# Side-chain replacements in a nanobody against a DUF732 domain protein

The target was a DUF732 domain-containing protein from Actinomycetes: MLKFSAAFAGLALAATCFSPSAFAGESEYLARLDKAQVSHMSARDALSWGYLVCDKLRAGDSVPEVLTVLEDAGGFRRRHAGVIIGAAAYELCPDQYQNVMDWAHEQTHL

The starting nanobody, numbered sequentially like the target: QVQLQESGGGLVQPGGSLRLSCAASGTISSINVMGWYRQAPGKERELVASILNDVSTKYAESVEGRFTISRDNVKNTLYLQMNSLKPEDTAMYYCRDFYYNSWGQGTQVTVSS

Modelled complex:
């Protein structure tokens, strides 16, 4: 019992010092898209769109501007573009999640 | 921001080929989304093809199998290879950078016998 605890704790600490949230976020992002039946595309393509969302939001672009890029350049229907934005903001760039949620909330008052 | 300049348009017979180029200069995004639009007289501007970076492509149904979009990331140049051209491909062709929402001035393609 003590040998398992010490070995597990040591290995777990080394593993947690690695940056696992980036890999976990990518898996959850892809799972959210799959669950919402967003476009059949490779994981690499789906992640590229997600990181585009993050980069534009971090640059200060509005959610409607990002929606337009996904619709125009990616050919996504509006609902699926919204899923990509929400999933990316939650799983890939959580620093942007509040901005996306604030915009979504404002749509009910305007 | 980014400046875009198209070239390669001209007059060609049906069944012919043309290659359009769009040179990008100025500020260029690390994640790059670009595309080609066309506008025929009296019609709305329509998306012909788009590319995310240099690999993920989309095409309008009317050009699929005949046109190929590509990007040279070193030269920051977008290409549209147009094969098996038809009279209905006659239009002004525009390059667009979706990241900055910037447009070139256009290059005319005319397909006529």
């Amino acid at each position: 019992m003590l040998k398992f605890s010490a070995a597990f704790a040591g290995l777990a600490l080394a593993a947690t010092c690695f940056s696992p949230s980036a890999f976990a976020g990518e898996s959850e992002y892809l799972a959210r898209l799959d669950k919402a039946q967003v476009s059949h595309m490779s994981a690499r393509d789906a992640l590229s769109w997600g990181y585009l969302v993050c980069d534009k939001l971090r640059a200060g672009d509005s959610v409607p501007e990002v929606l337009t890029v996904l619709e125009d350049a990616g050919g996504f229907r509006r609902r699926h573009a919204g899923v990509i934005i929400g999933a990316a903001a939650y799983e890939l760039c959580p620093d942007q999640y509040q901005n996306v949620m604030d915009w979504a909330h404002e749509q009910t008052h305007l | 921001q980014v400046q875009l300049q198209e070239s390669g348009g001209g007059l060609v017979q049906p069944g012919g080929s043309l290659r359009l180029s769009c040179a990008a200069s100025g500020t260029i995004s690390s994640i790059n989304v670009m595309g080609w639009y066309r506008q025929a007289p009296g019609k709305e501007r329509e998306l012909v093809a788009s590319i995310l970076n240099d690999v993920s492509t989309k095409y309008a149904e009317s050009v699929e199998g005949r046109f190929t979009i590509s990007r040279d990331n070193v030269k920051n140049t977008l290409y549209l290879q147009m094969n098996s051209l038809k009279p209905e491909d006659t239009a002004m062709y525009y390059c667009r950078d979706f990241y900055y929402n910037s447009w070139g001035q256009g290059t005319q393609v005319t397909v006529s016998s």

All structures and effects on binding described here were computed, not measured.

Round 1. Predicted affinity following S50T, in CDR2, turned out higher. Serine and threonine both packed against target A73 and hydrogen-bonded to its backbone, so the contacts alone did not explain the gain. The extra methyl may have improved the fit while preserving the hydroxyl. This variant became the parent sequence.

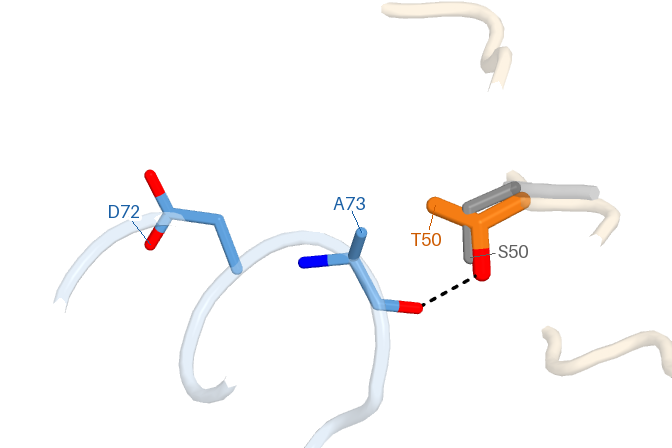
S50T beside target D72 and A73, with the old side chain gray, the new one orange and target residues blue. Here and below, any dashes link polar atoms that lie close in one sampled model; the text counts only contacts that most of the models share.

Round 2. In the computational screen, L52Y in CDR2 was predicted to weaken binding severely. The binder's leucine had rested against S48 and W49 on a target helix, whereas the tyrosine variant could not be placed reliably. The ring was perhaps too large for that space.

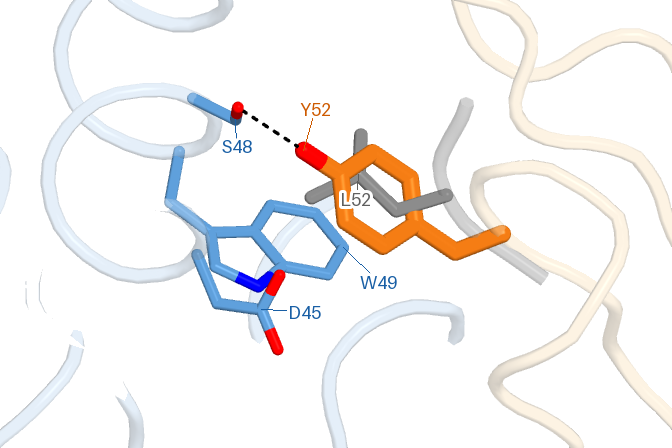
L52Y with target D45, S48 and W49.

Round 3. The predicted effect of T50F was strongly unfavorable, and no dependable model of the complex emerged. Phenylalanine has no hydroxyl to offer the backbone of target A73, and its bulk probably did not suit so close an approach.

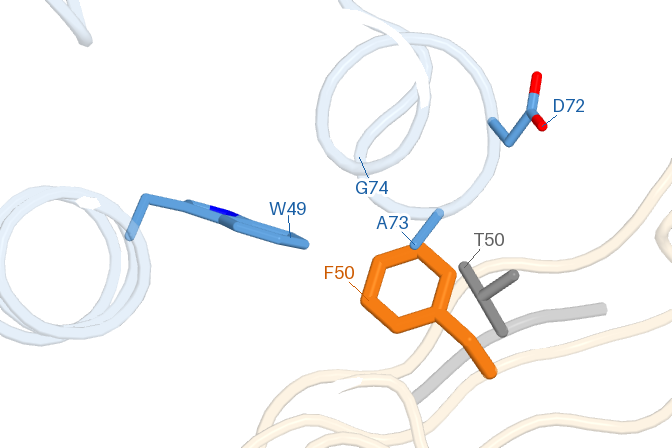
T50F with target W49, D72, A73 and G74.

Round 4. Following S56N in CDR2 and Y99L in CDR3, the nanobody was predicted to bind more weakly. Asparagine kept the serine's hydrogen bond to target D45. Leucine still packed on target D55 and reached target L52, but the backbone hydrogen bond from position 99 to target K56 disappeared. Binder I31 and V33 also lost touch with target L52. Either replacement could have been responsible.

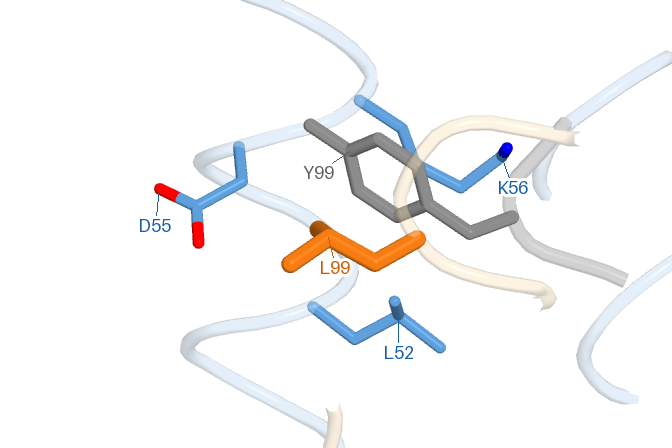
Y99L with target L52, D55 and K56.

Round 5. Carrying N53F in CDR2, the binder was badly impaired in predicted binding relative to the parent sequence. The asparagine had hydrogen-bonded to target S48, which a phenyl ring cannot do. The variant's placement was uncertain, but a small polar group seemed better suited here.

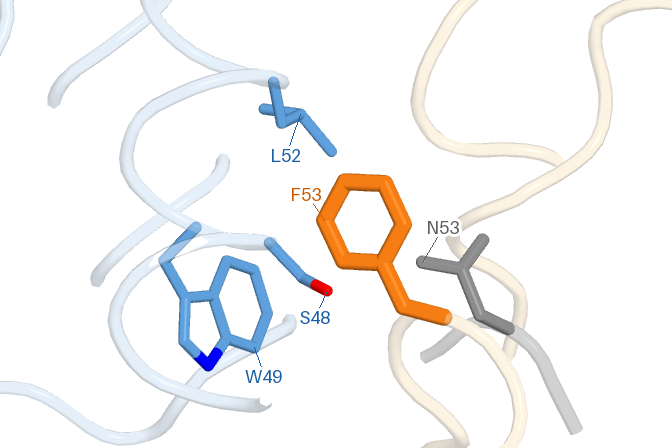
N53F laid onto the earlier design's pose, with target S48, W49 and L52.

Round 6. V33Y, in CDR1, left the modelled hold on the target much looser. Valine had sat against the hydrophobic pair of target W49 and L52. Tyrosine gave no trustworthy binding geometry, suggesting that this patch had room only for a compact side chain.

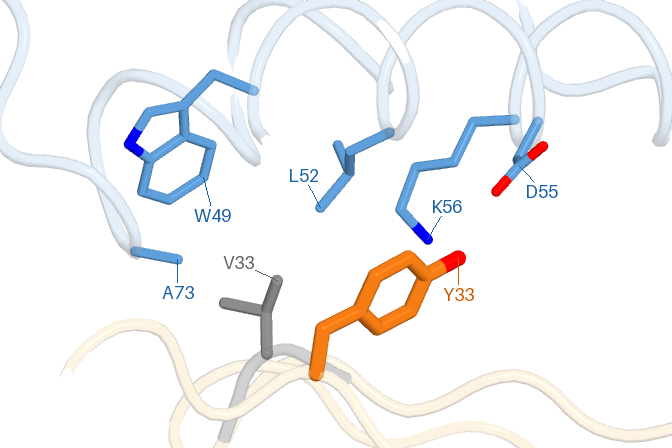
V33Y with target W49, L52, D55, K56 and A73.

Round 7. Predicted affinity following R96K and Y99A, both in CDR3, was far lower, and the complex was poorly defined. In the parent sequence, R96 only grazed target D72, while Y99 lay against target D55 and made a backbone hydrogen bond to target K56. Lysine retained the charge and alanine removed the ring, but their effects could not be separated.

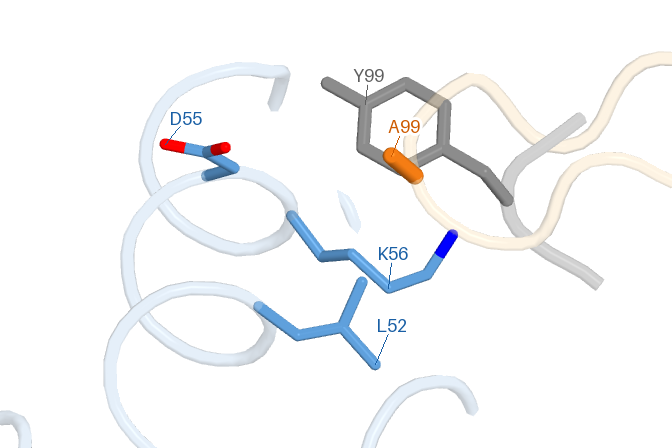
Y99A with target L52, D55 and K56.

Round 8. T50D was predicted to weaken binding sharply and yielded no reliable pose. Threonine's hydroxyl can donate a hydrogen bond to the backbone of target A73, whereas a carboxylate cannot. Negative charge near target D72 may have added to the cost.

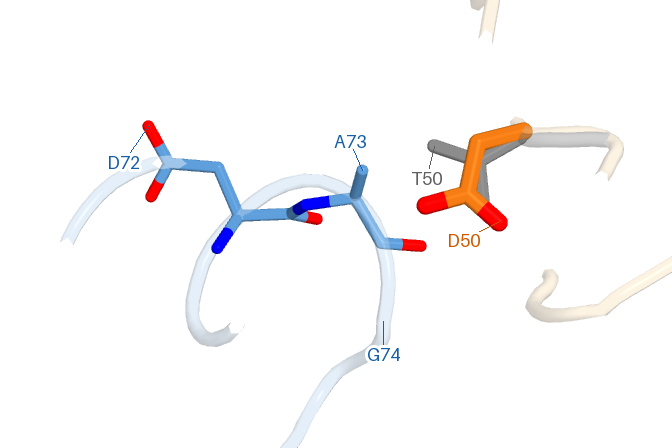
T50D laid onto the earlier design's pose, with target D72, A73 and G74.

Round 9. The computed effect of V55G, in CDR2, was very unfavorable, with no well-defined complex. Valine had only brushed target R44, too little contact to explain the loss. Glycine may instead have made the loop too flexible.

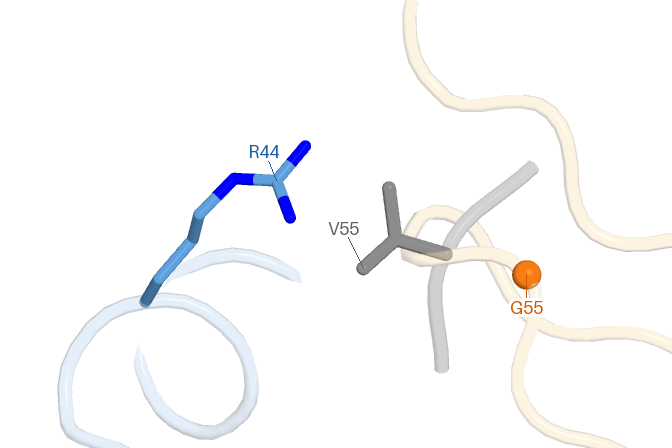
V55G with target R44.

Round 10. Following S56D and Y99L, the nanobody was expected to bind more weakly, and its position on the target was uncertain. Aspartate replaced a serine hydrogen-bonded to target D45, potentially bringing like charges together, while leucine removed the ring beside target D55. Both variants containing Y99L had now fallen short, though neither tested it alone.

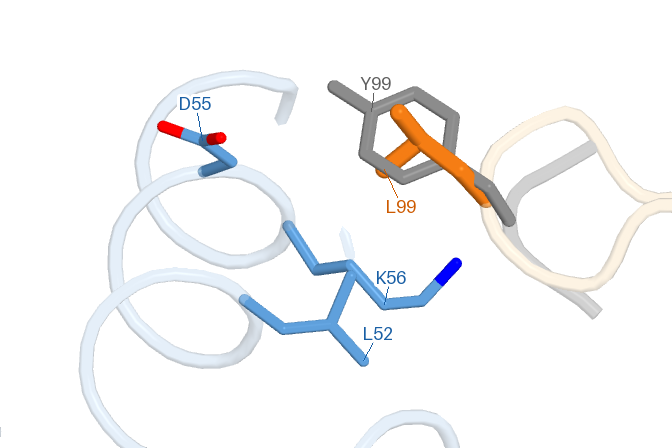
Y99L with target L52, D55 and K56.

Round 11. Carrying K58R in CDR2, the binder was improved in predicted binding. Lysine had packed on G74 and G75, where a target helix runs into a loop. Arginine kept the G74 contact and hydrogen-bonded to the backbone of target D72 and A73, plausibly because its guanidinium suited the carbonyls exposed at a helix end. Binder I31 gained contact with target D55, and binder V33 traded target W49 for A73. The replacement joined T50 in the parent sequence.

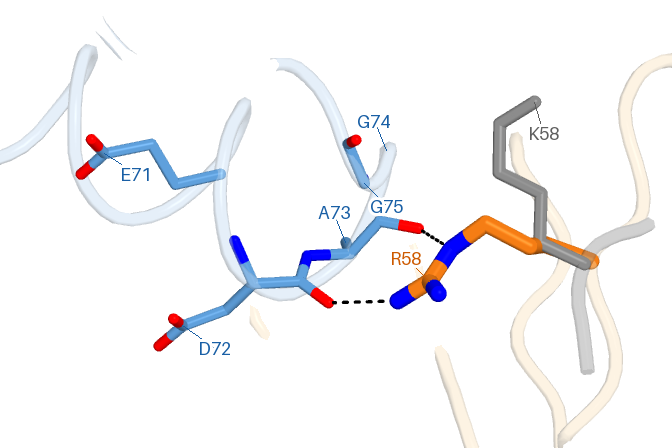
K58R with target E71, D72, A73, G74 and G75.

Round 12. V55G, now on the R58 background, left the predicted hold far looser. Glycine gave up the packing on target R44, binder L52 left target S48, and binder S56 lost its bond to target D45, which now lay near the like-charged binder D54. Binder Y37 and L47 met target D72 instead. The shift suggested that valine helped keep CDR2 seated.

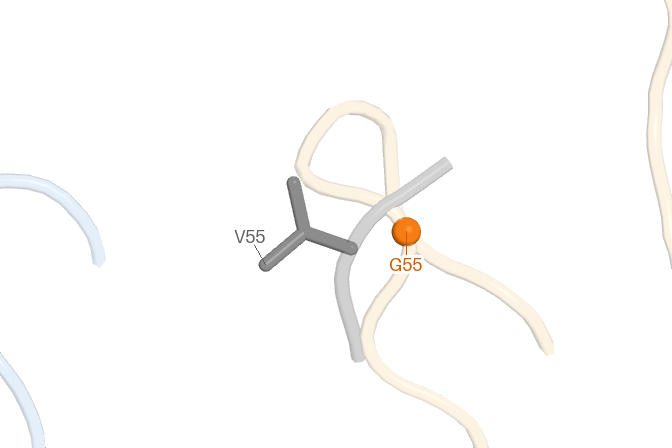
V55G with the old binder laid onto the new pose and no target residue close enough to be drawn.

Round 13. Computed affinity following R58Y came out lower. Tyrosine barely reached target W49 and made neither of arginine's hydrogen bonds to the backbone of target D72 and A73. Binder V33 regained target W49, apparently too little to compensate.

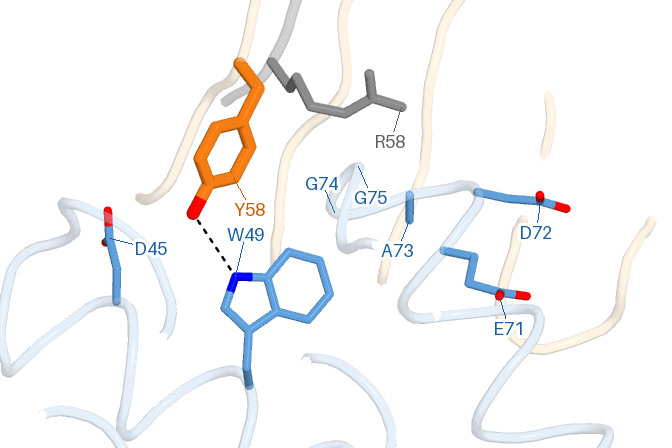
R58Y with target D45, W49 and E71 through G75.

Round 14. S30R in CDR1, together with Y99F, was predicted to strengthen binding greatly. Serine had made no stable contact, whereas arginine formed a salt bridge with target D55. Phenylalanine gave up tyrosine's hydrogen bond to that aspartate, but kept the packing on target D55 and K56 and the backbone bond to K56, and added target L52. Binder F98 gained its own backbone bond to target K56, while binder I31 moved from target D55 to S48 and binder V33 from A73 to W49. Arginine may have taken over the polar role of the hydroxyl, but neither replacement was tested alone. Both entered the parent sequence.

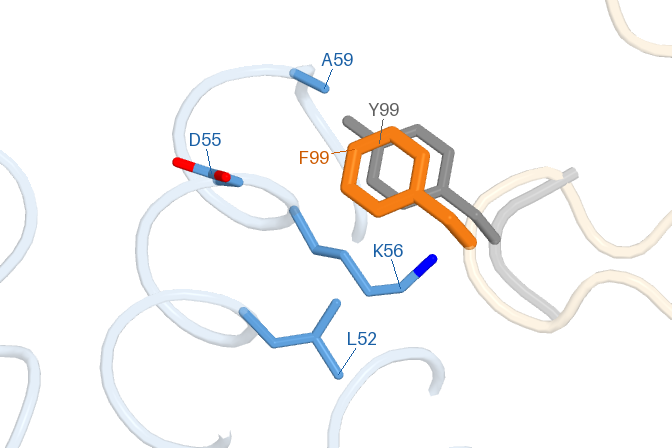
Y99F with target L52, D55, K56 and A59.

Round 15. The predicted effect of L52K with F98L, in CDR3, was strongly unfavorable. Lysine stayed on target W49, formed a salt bridge with D45 and hydrogen-bonded to S48. Leucine 98 kept the backbone bond to target K56 but packed on V69 in place of D72 and A73. Binder V33 lost target W49, and binder R58 lost its bond to target A73. Whichever replacement mattered more, the new polar contacts did not rescue the pair.

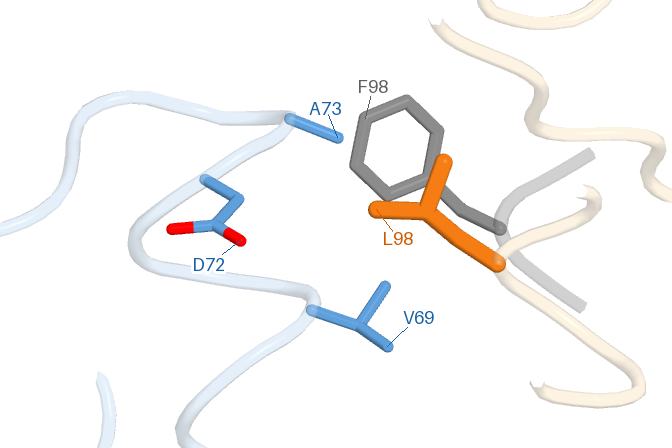
F98L with target V69, D72 and A73.

Round 16. Following F99W, the nanobody was predicted to bind more weakly. Tryptophan made the same contacts as phenylalanine with target L52, D55 and K56. However, binder I31 left target S48, binder V33 exchanged target L52 for A73, and binder F98 lost its backbone bond to target K56. The larger ring probably displaced its neighbors.

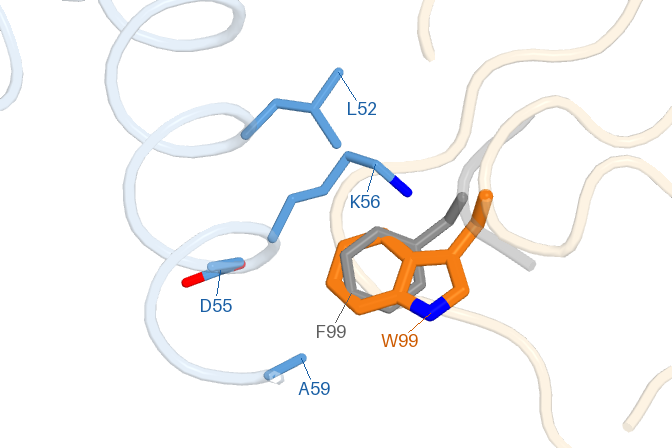
F99W with target L52, D55, K56 and A59.

Round 17. Carrying T50V and L52E, the binder was greatly impaired in modelled binding. Valine still packed on target A73 but lacked the hydroxyl to bond with its backbone. Glutamate touched target W49 and hydrogen-bonded to S48, yet brought negative charge close to D45. Both changes were plausible liabilities, and their shares remained unresolved.

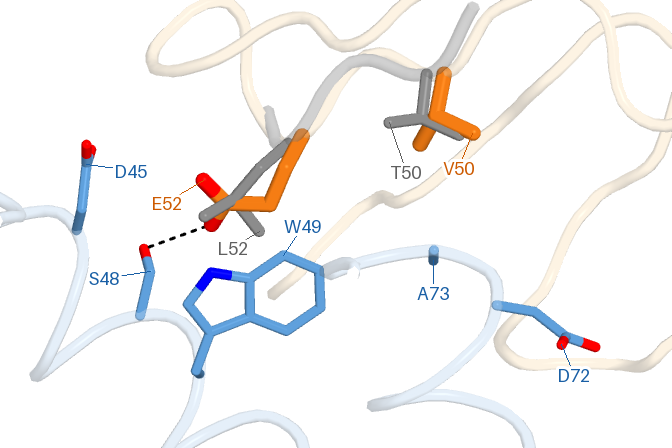
T50V and L52E with target D45, S48, W49, D72 and A73.

Round 18. F98G left the predicted hold looser than that of the parent sequence. The backbone bond to target K56 survived, but the ring's packing on target D72 and A73 vanished. Binder I31 and R58 also lost target S48 and G74, respectively, suggesting that the ring supported contacts beyond its own.

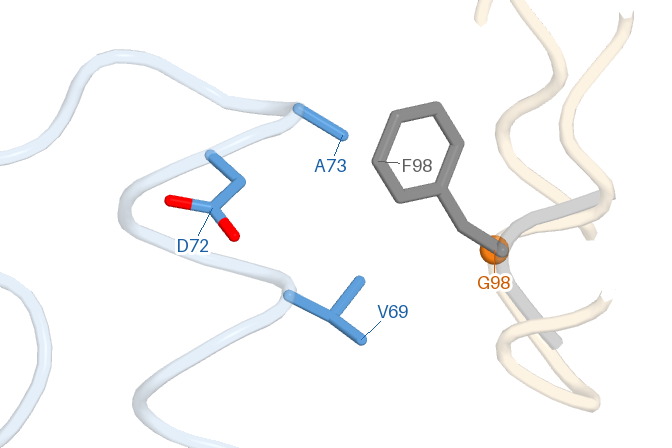
F98G with target V69, D72 and A73.

Round 19. Predicted affinity following F98I was much lower. Isoleucine packed on target V69 and A73 but lost both the D72 contact and the backbone bond to K56. It cost more than glycine had, so lost bulk was not the whole explanation. Branching next to the backbone may have distorted CDR3.

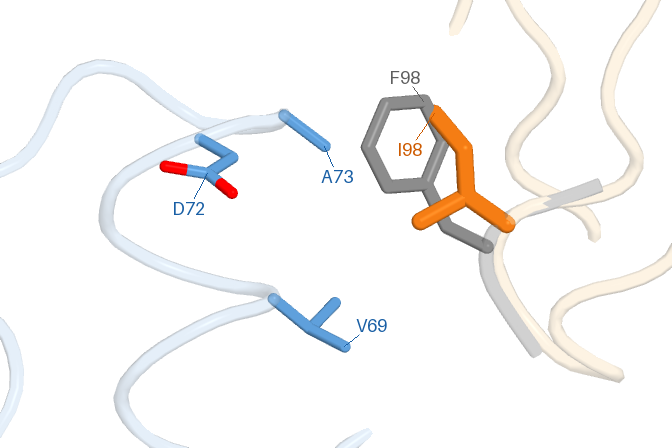
F98I with target V69, D72 and A73.

The best design came from round 14 and carried S30R, S50T, K58R and Y99F. It had a confidently modelled interface and was predicted to bind far better than the starting nanobody: QVQLQESGGGLVQPGGSLRLSCAASGTISRINVMGWYRQAPGKERELVATILNDVSTRYAESVEGRFTISRDNVKNTLYLQMNSLKPEDTAMYYCRDFFYNSWGQGTQVTVSS

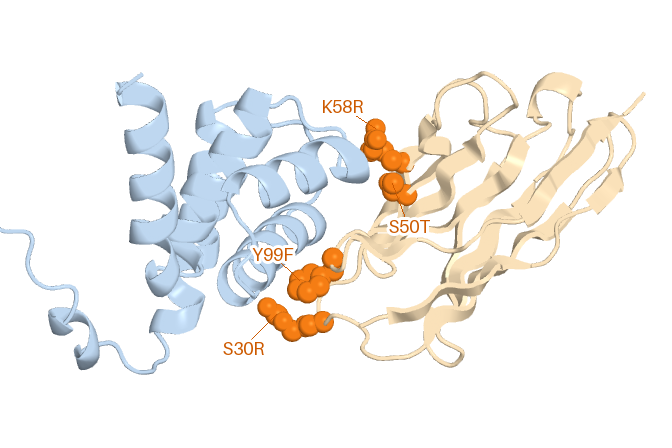
The final complex, with the target pale blue, the binder pale orange and side chains that differ from the start as orange spheres.

Overall, the predictions favored compact hydrophobic side chains, binder I31, V33 and L52, against the target helix bearing S48, W49, Y51 and L52. Binder V55 rested on target R44, with binder S56 bonded to target D45. Around target D72 and A73, they favored a small hydroxyl-bearing threonine at binder position 50 and arginine at 58, both bonding to backbone. Binder R30 and R96 formed salt bridges with target D55 and D72, respectively. Phenylalanines at binder positions 98 and 99 combined ring packing with backbone bonds to target K56, although F99 was favored only as a pair with R30.

The predictions argued against aromatic rings at binder positions 33, 50, 52, 53 and 58, glycine at 55, tryptophan at 99, aspartate at 50 and loss of the ring at 98. Less certainly, since these came only in paired replacements, they disfavored charge at 52, aspartate at 56 and small or aliphatic residues at 99.